The target was ribonuclease VapC from Sphingomonadales.

Target sequence: MTSIGPGRCCSVTDLRVAPRFLLDSNICIYLLEALSDRARHRAESCALGEVVTSAVVYAEVLRGVDPADGHAMRAMRAFFDLITPLPFDTTAAEAYQRLPFRRGRFDRLIGAHALALRLTVVTANVSDYADIPGLSVENWTQ

Starting minibinder sequence: MSFKERLKEFYKELIEIAKEAYEEGKIDEDKYSRYLYGYLYGLPYDLSLEEFIEKFEELIKENQ

A model of the two together, with the target as the first chain:
């Protein structure tokens, strides 16, 4: 604990290093639904603060949940309290402008967000990101 | 608390949420068992719900 200062809210974010990994939607689902032991084990090797996601991923995952399902919503909130969705800002939007276009693909926005922040995308489908120059990609399911 | 420990606490909470949903009739026995199976790593998934619950409780005791 090297960064605790006066007036800071005590939360999960009080214990952190710089982010390294940005989880895509499928990896978030795998962790949330306990569908991949390998992804969980790999995540467990990370330091607090290294694993984040995008507000674009958060939006995509929430689209799959009935907002009237209180149990599912509680699970979502607990997961994303741990795996923070970072805001998609104008810097990410400028990175998005420079990517190869693919109609209807959220992976373009997610890859742009990771590229703008110099983070590694974590995905079960590395081919979805293979055409993005300069982007580091890992598959934690294998 | 480490990230590993926080992730473990998330999965314990996920199982409690699943238990509540099951008791309310919102999910069935197979779905509740799946969350327990995912937490317990490598156990046969053909165990009964009661067997999964017993294994989960044993694991929680051992890790205290």

All structures and binding outcomes here came from computed predictions, not from measurements.

## Variant 1: L7->W

L7->W, in the binder's first helix, lowered predicted affinity relative to the starting design. Leucine had rested against target L82, and tryptophan also reached target L31, A43 and E44. However, binder F3 lost target A43 and binder K4 lost target E44. The large ring probably gained its contacts at its neighbors' expense.

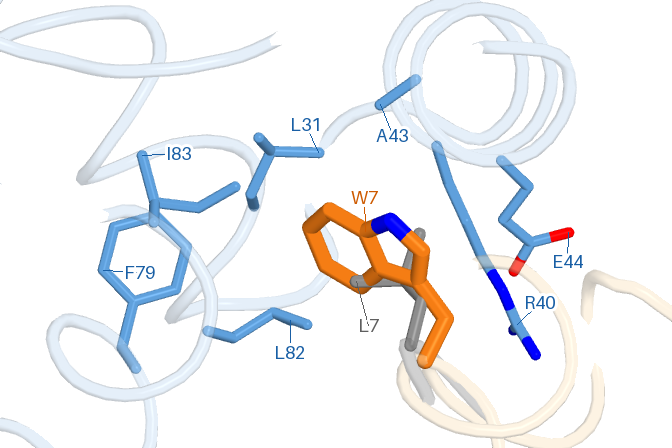
L7->W, with the old side chain gray, the new one orange, and target residues including L31, A43, E44 and L82 blue. Each close-up shows one of several predicted models, with close polar atoms joined by dashes; a bond that most other predictions lack is treated as absent in the text.

## Variant 2: R34->E

With R34->E in helix 2, the binder ranked worse than the starting design. Arginine had formed a salt bridge with target E33, whereas glutamate found no lasting partner. Binder Y35 also lost its hydrogen bond and packing with E33. The charge reversal likely turned attraction into repulsion, which new contacts from binder L14 and Y39 did not offset.

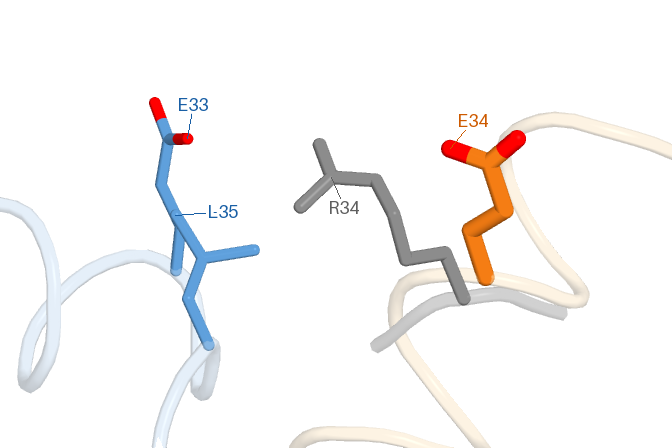
R34->E beside target E33 and L35.

## Variant 3: I17->V + E24->F

The helix 1 pair I17->V + E24->F ranked far worse than the start. Isoleucine had spanned target H71, R74 and A75, but valine, one carbon smaller, no longer reached A75. Phenylalanine lay against target H71 without the hydrogen bond that glutamate had supplied. Either loss could have mattered, and their effects could not be separated.

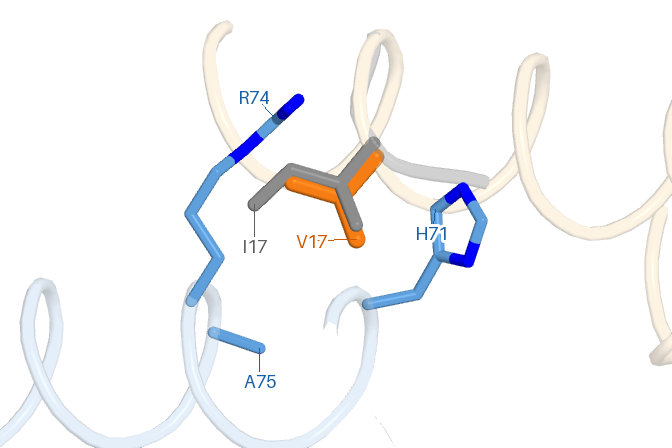
I17->V with target H71, R74 and A75.

## Variant 4: L43->E + F56->Y

Predicted affinity rose with L43->E + F56->Y. Neither binder position, 43 in a loop or 56 in helix 3, made a persistent target contact before or after, so the contacts did not explain the gain. Both side chains became more polar, perhaps affecting the binder's own fold or surface. Both mutations were carried forward in the best design so far.

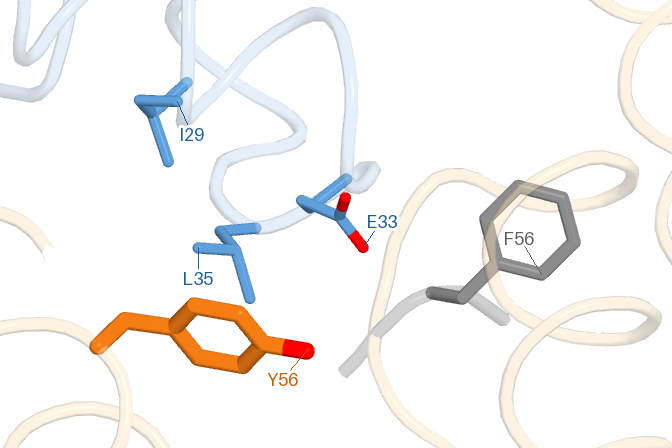
F56->Y, with the old binder superimposed on the new pose and target I29, E33 and L35 drawn.

## Variant 5: F10->A + E24->Q

F10->A + E24->Q, both in helix 1, gave far lower predicted affinity than the best design so far. Phenylalanine had covered a hydrophobic patch of target L32, A78, F79 and L82, while alanine only grazed A78. Binder position 24 had marginal contact with target H71 either way. Removing the ring was thus the likelier cause, although it was not tested alone.

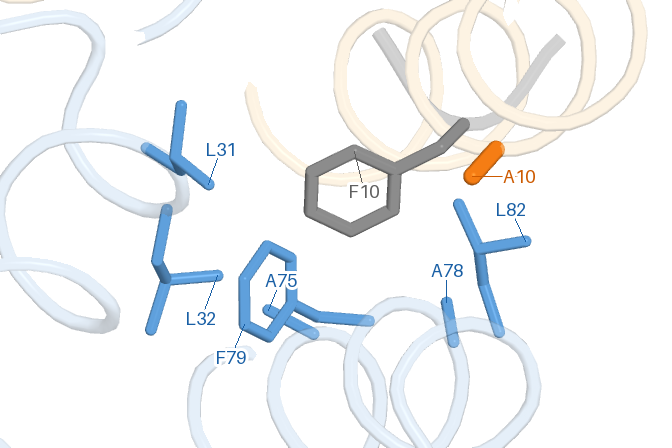
F10->A among target residues including L32, A78, F79 and L82.

## Variant 6: Y35->W + E43->D

Combining Y35->W + E43->D made the design rank worse. In helix 2, tyrosine had lightly brushed target E33, and tryptophan kept no regular contact. Binder loop position 43 stayed off the target with either acid. Such small contact changes did not show which mutation was responsible.

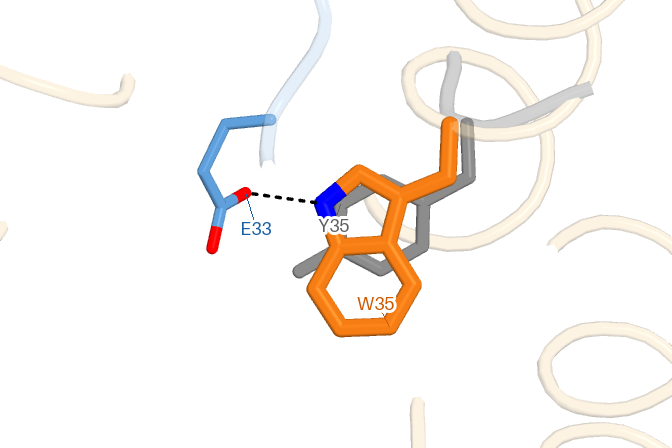
Y35->W near target E33.

## Variant 7: K4->F + G38->L

Predicted affinity fell with K4->F + G38->L. In helix 1, phenylalanine lay against target E44 as lysine had, but without a complementary charge. In helix 2, glycine had skimmed target A34 and R40, while leucine packed against A34 and hydrogen-bonded to R40 through its backbone. The lost charge or the added bulk may have outweighed these closer contacts.

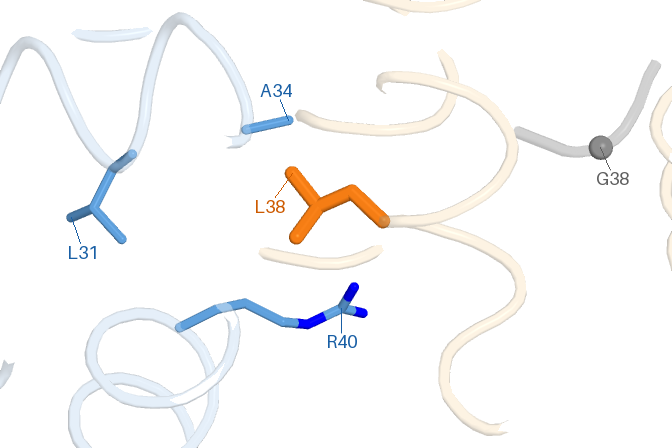
G38->L, with the old binder overlaid on the new pose and target L31, A34 and R40 drawn.

## Variant 8: I17->E + K26->T

The variant carrying I17->E + K26->T ranked far worse. Glutamate at 17 hydrogen-bonded to target H71 and formed a salt bridge with target R74, but gave up target A75, and binder E20 lost its own bridge to R74. In the binder loop, threonine dropped lysine's faint contact with H71. Plausibly, hydrophobic packing had been traded for a salt bridge that merely replaced an existing one, though K26->T may have contributed.

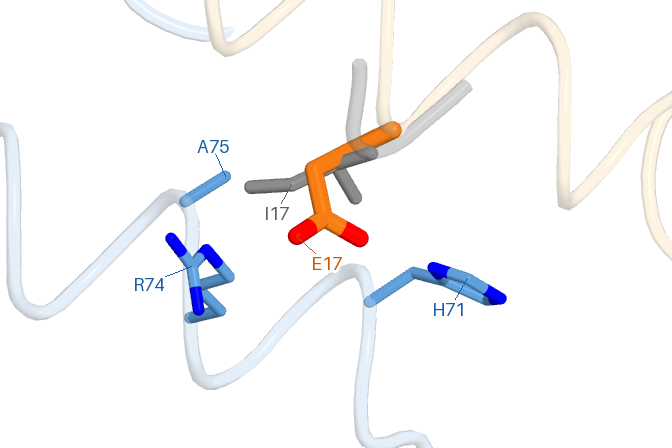
I17->E facing target H71, R74 and A75.

## Variant 9: E20->Q

On its own, E20->Q in helix 1 lowered predicted affinity. The salt bridge with target R74 became a hydrogen bond. Because glutamine has nearly the shape of glutamate but is neutral, the comparison suggested that the negative charge itself mattered here.

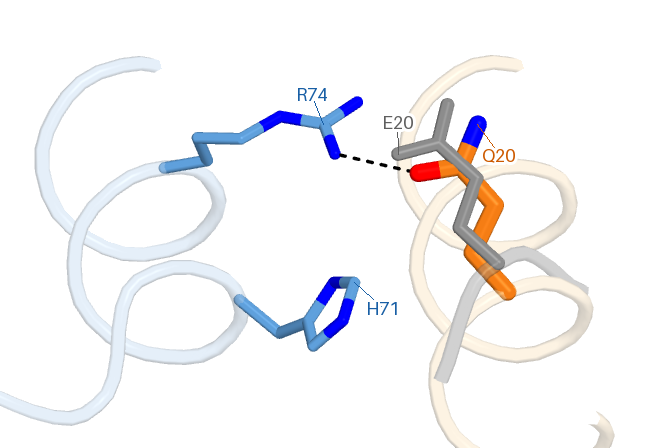
E20->Q with target H71 and R74.

## Variant 10: L7->W + Y39->M

Predicted affinity was far lower for L7->W + Y39->M. Tryptophan spread beyond target L82 to L31, A43, E44, F79 and I83, and binder K4 again lost E44. In helix 2, methionine made a backbone hydrogen bond to target R40, which tyrosine had only grazed. The drop was larger than for L7->W alone, but the parent design also differed, so Y39->M could not be assigned the difference with certainty.

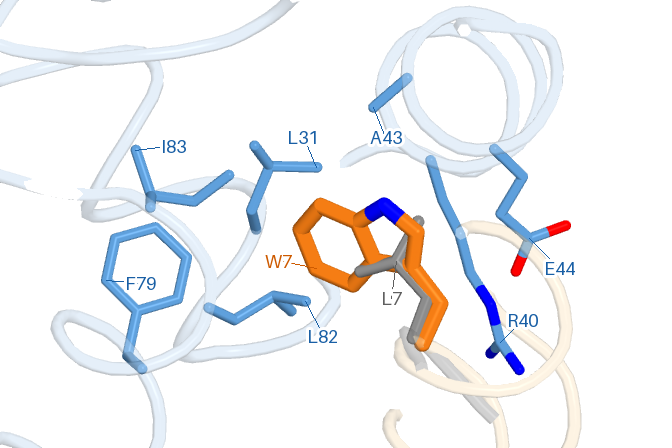
L7->W amid target residues including L31, E44, F79, L82 and I83.

## Variant 11: I15->V

With I15->V in helix 1, the design ranked better. Neither residue engaged the target consistently, leaving no direct explanation at the interface. Trimming one carbon may have adjusted how the binder's helices fitted together. The mutation joined L43->E + F56->Y in the best design so far.

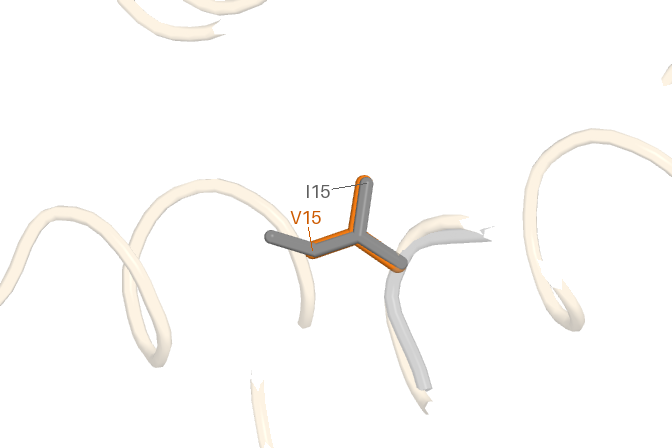
I15->V, with no target residue near enough to draw.

## Variant 12: Y39->D

Y39->D in helix 2 ranked worse than the updated best design so far. Like tyrosine, aspartate made only glancing contact with target R40, forming no salt bridge despite its opposite charge. Binder K31 gained a bridge to target E33, but binder F10 lost target L32 and binder Y37 lost its hydrogen bond to target D37. The cost may therefore have been indirect.

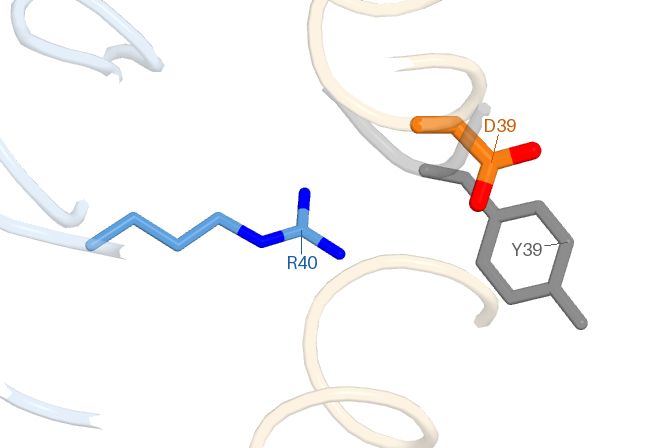
Y39->D near target R40.

## Variant 13: A21->V

Lower predicted affinity followed A21->V in helix 1. Both residues sat against target H71, but with valine the binder shifted on the target. Binder Y37 lost its hydrogen bond to target D37 and binder Y41 lost its packing there, while binder E13 gained a salt bridge to target R74. The branched side chain was probably too bulky for the original fit.

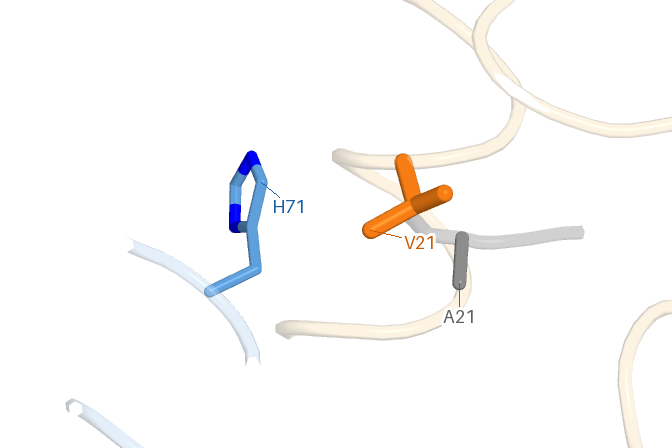
A21->V next to target H71.

## Variant 14: E20->A

The design ranked worse with E20->A. Alanine gave up the salt bridge to target R74 and scarcely reached target H71, and binder L14 lost target A75. Binder E13 paired with R74 instead, without rescuing the design. Together with E20->Q, this suggested that R74 was best served by an acid at binder position 20.

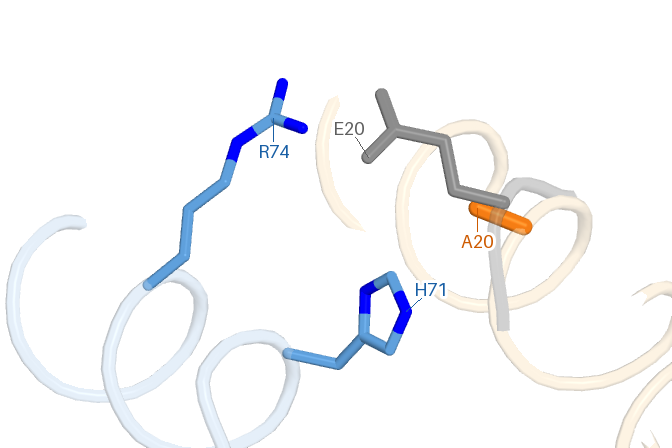
E20->A beside target H71 and R74.

## Variant 15: L7->W + Y41->T

L7->W + Y41->T reduced predicted affinity. Tryptophan again reached well beyond target L82, while binder F3 and K4 lost target A43 and E44, respectively. In the binder loop, threonine kept none of tyrosine's packing against target D37 and R40. Crowding at one site and lost coverage at the other could both have contributed.

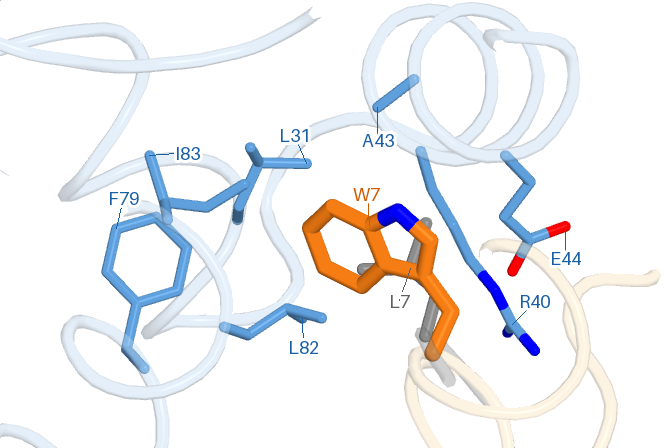
L7->W with target residues including A43, E44, F79 and L82.

## Variant 16: Y35->F

Y35->F left predicted affinity essentially unchanged and was not carried forward. Removing the hydroxyl eliminated a hydrogen bond to target E33, but the ring stayed against E33 and also met target A34. Binder E13 gained a salt bridge to target R74. The hydrogen bond appeared either dispensable or balanced by these gains.

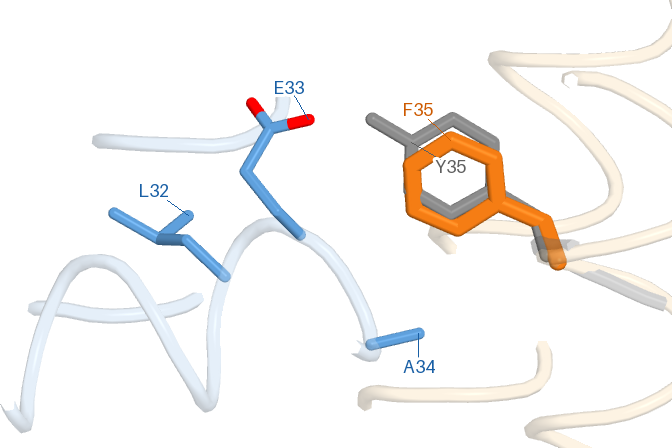
Y35->F alongside target L32, E33 and A34.

## Variant 17: F52->Y

With F52->Y in helix 3, the design ranked about the same, and the mutation was not kept. Neither ring had a sustained target contact, so the added hydroxyl seemed to be tolerated without contributing to the interface.

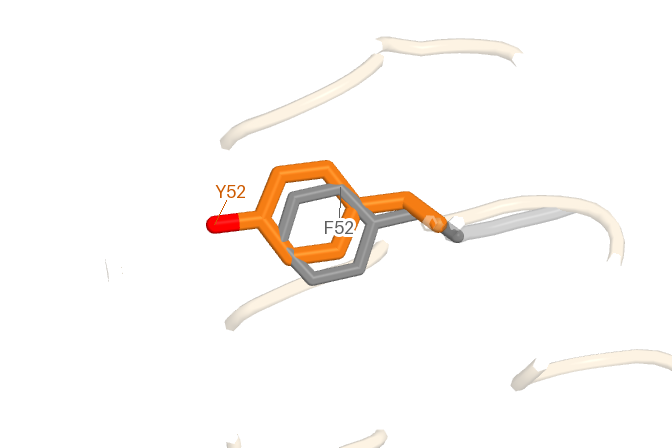
F52->Y, with no target residue within drawing distance.

## The overall best design and the target's preferences

The overall best design was variant 11, carrying I15->V + L43->E + F56->Y. It ranked far better than the start, and its interface was predicted with confidence.

Final sequence: MSFKERLKEFYKELVEIAKEAYEEGKIDEDKYSRYLYGYLYGEPYDLSLEEFIEKYEELIKENQ

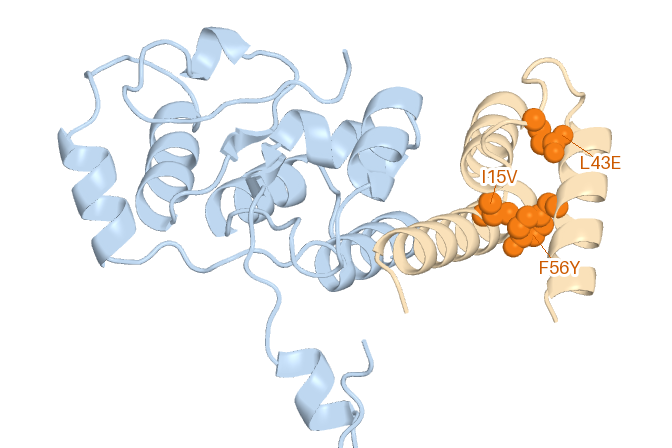
The final complex, with the target pale blue, the binder pale orange, and side chains that differ from the start as orange spheres.

All retained mutations lay at positions without steady target contact, and why they helped remained unresolved. Binder helix 1 carried most of the modelled interface. Its F3 lay among target A43, C46, L48, V51, L82 and I83, and its Y11 packed against target L31, A34 and R40 while hydrogen-bonding to the L31 backbone. Neither binder residue was varied.

Along that helix, the predictions favored leucine over tryptophan at 7 against target L82, an acid at 20 for target R74, and a small alanine at 21 against target H71. On the weaker evidence of paired mutations, they also favored an aromatic ring at 10 over target L32, A78 and F79, and isoleucine at 17 reaching target A75.

In helix 2, they favored a positive arginine at 34 and either tyrosine or phenylalanine at 35, both facing target E33, with tyrosine over aspartate at 39. Paired mutations tentatively supported keeping binder G38 and the loop's Y41 near target R40. The changes to avoid, by these predictions, were adding bulk at binder 7 or 21, removing the charge at 20, reversing it at 34, and probably reducing hydrophobic coverage at 10 or 17.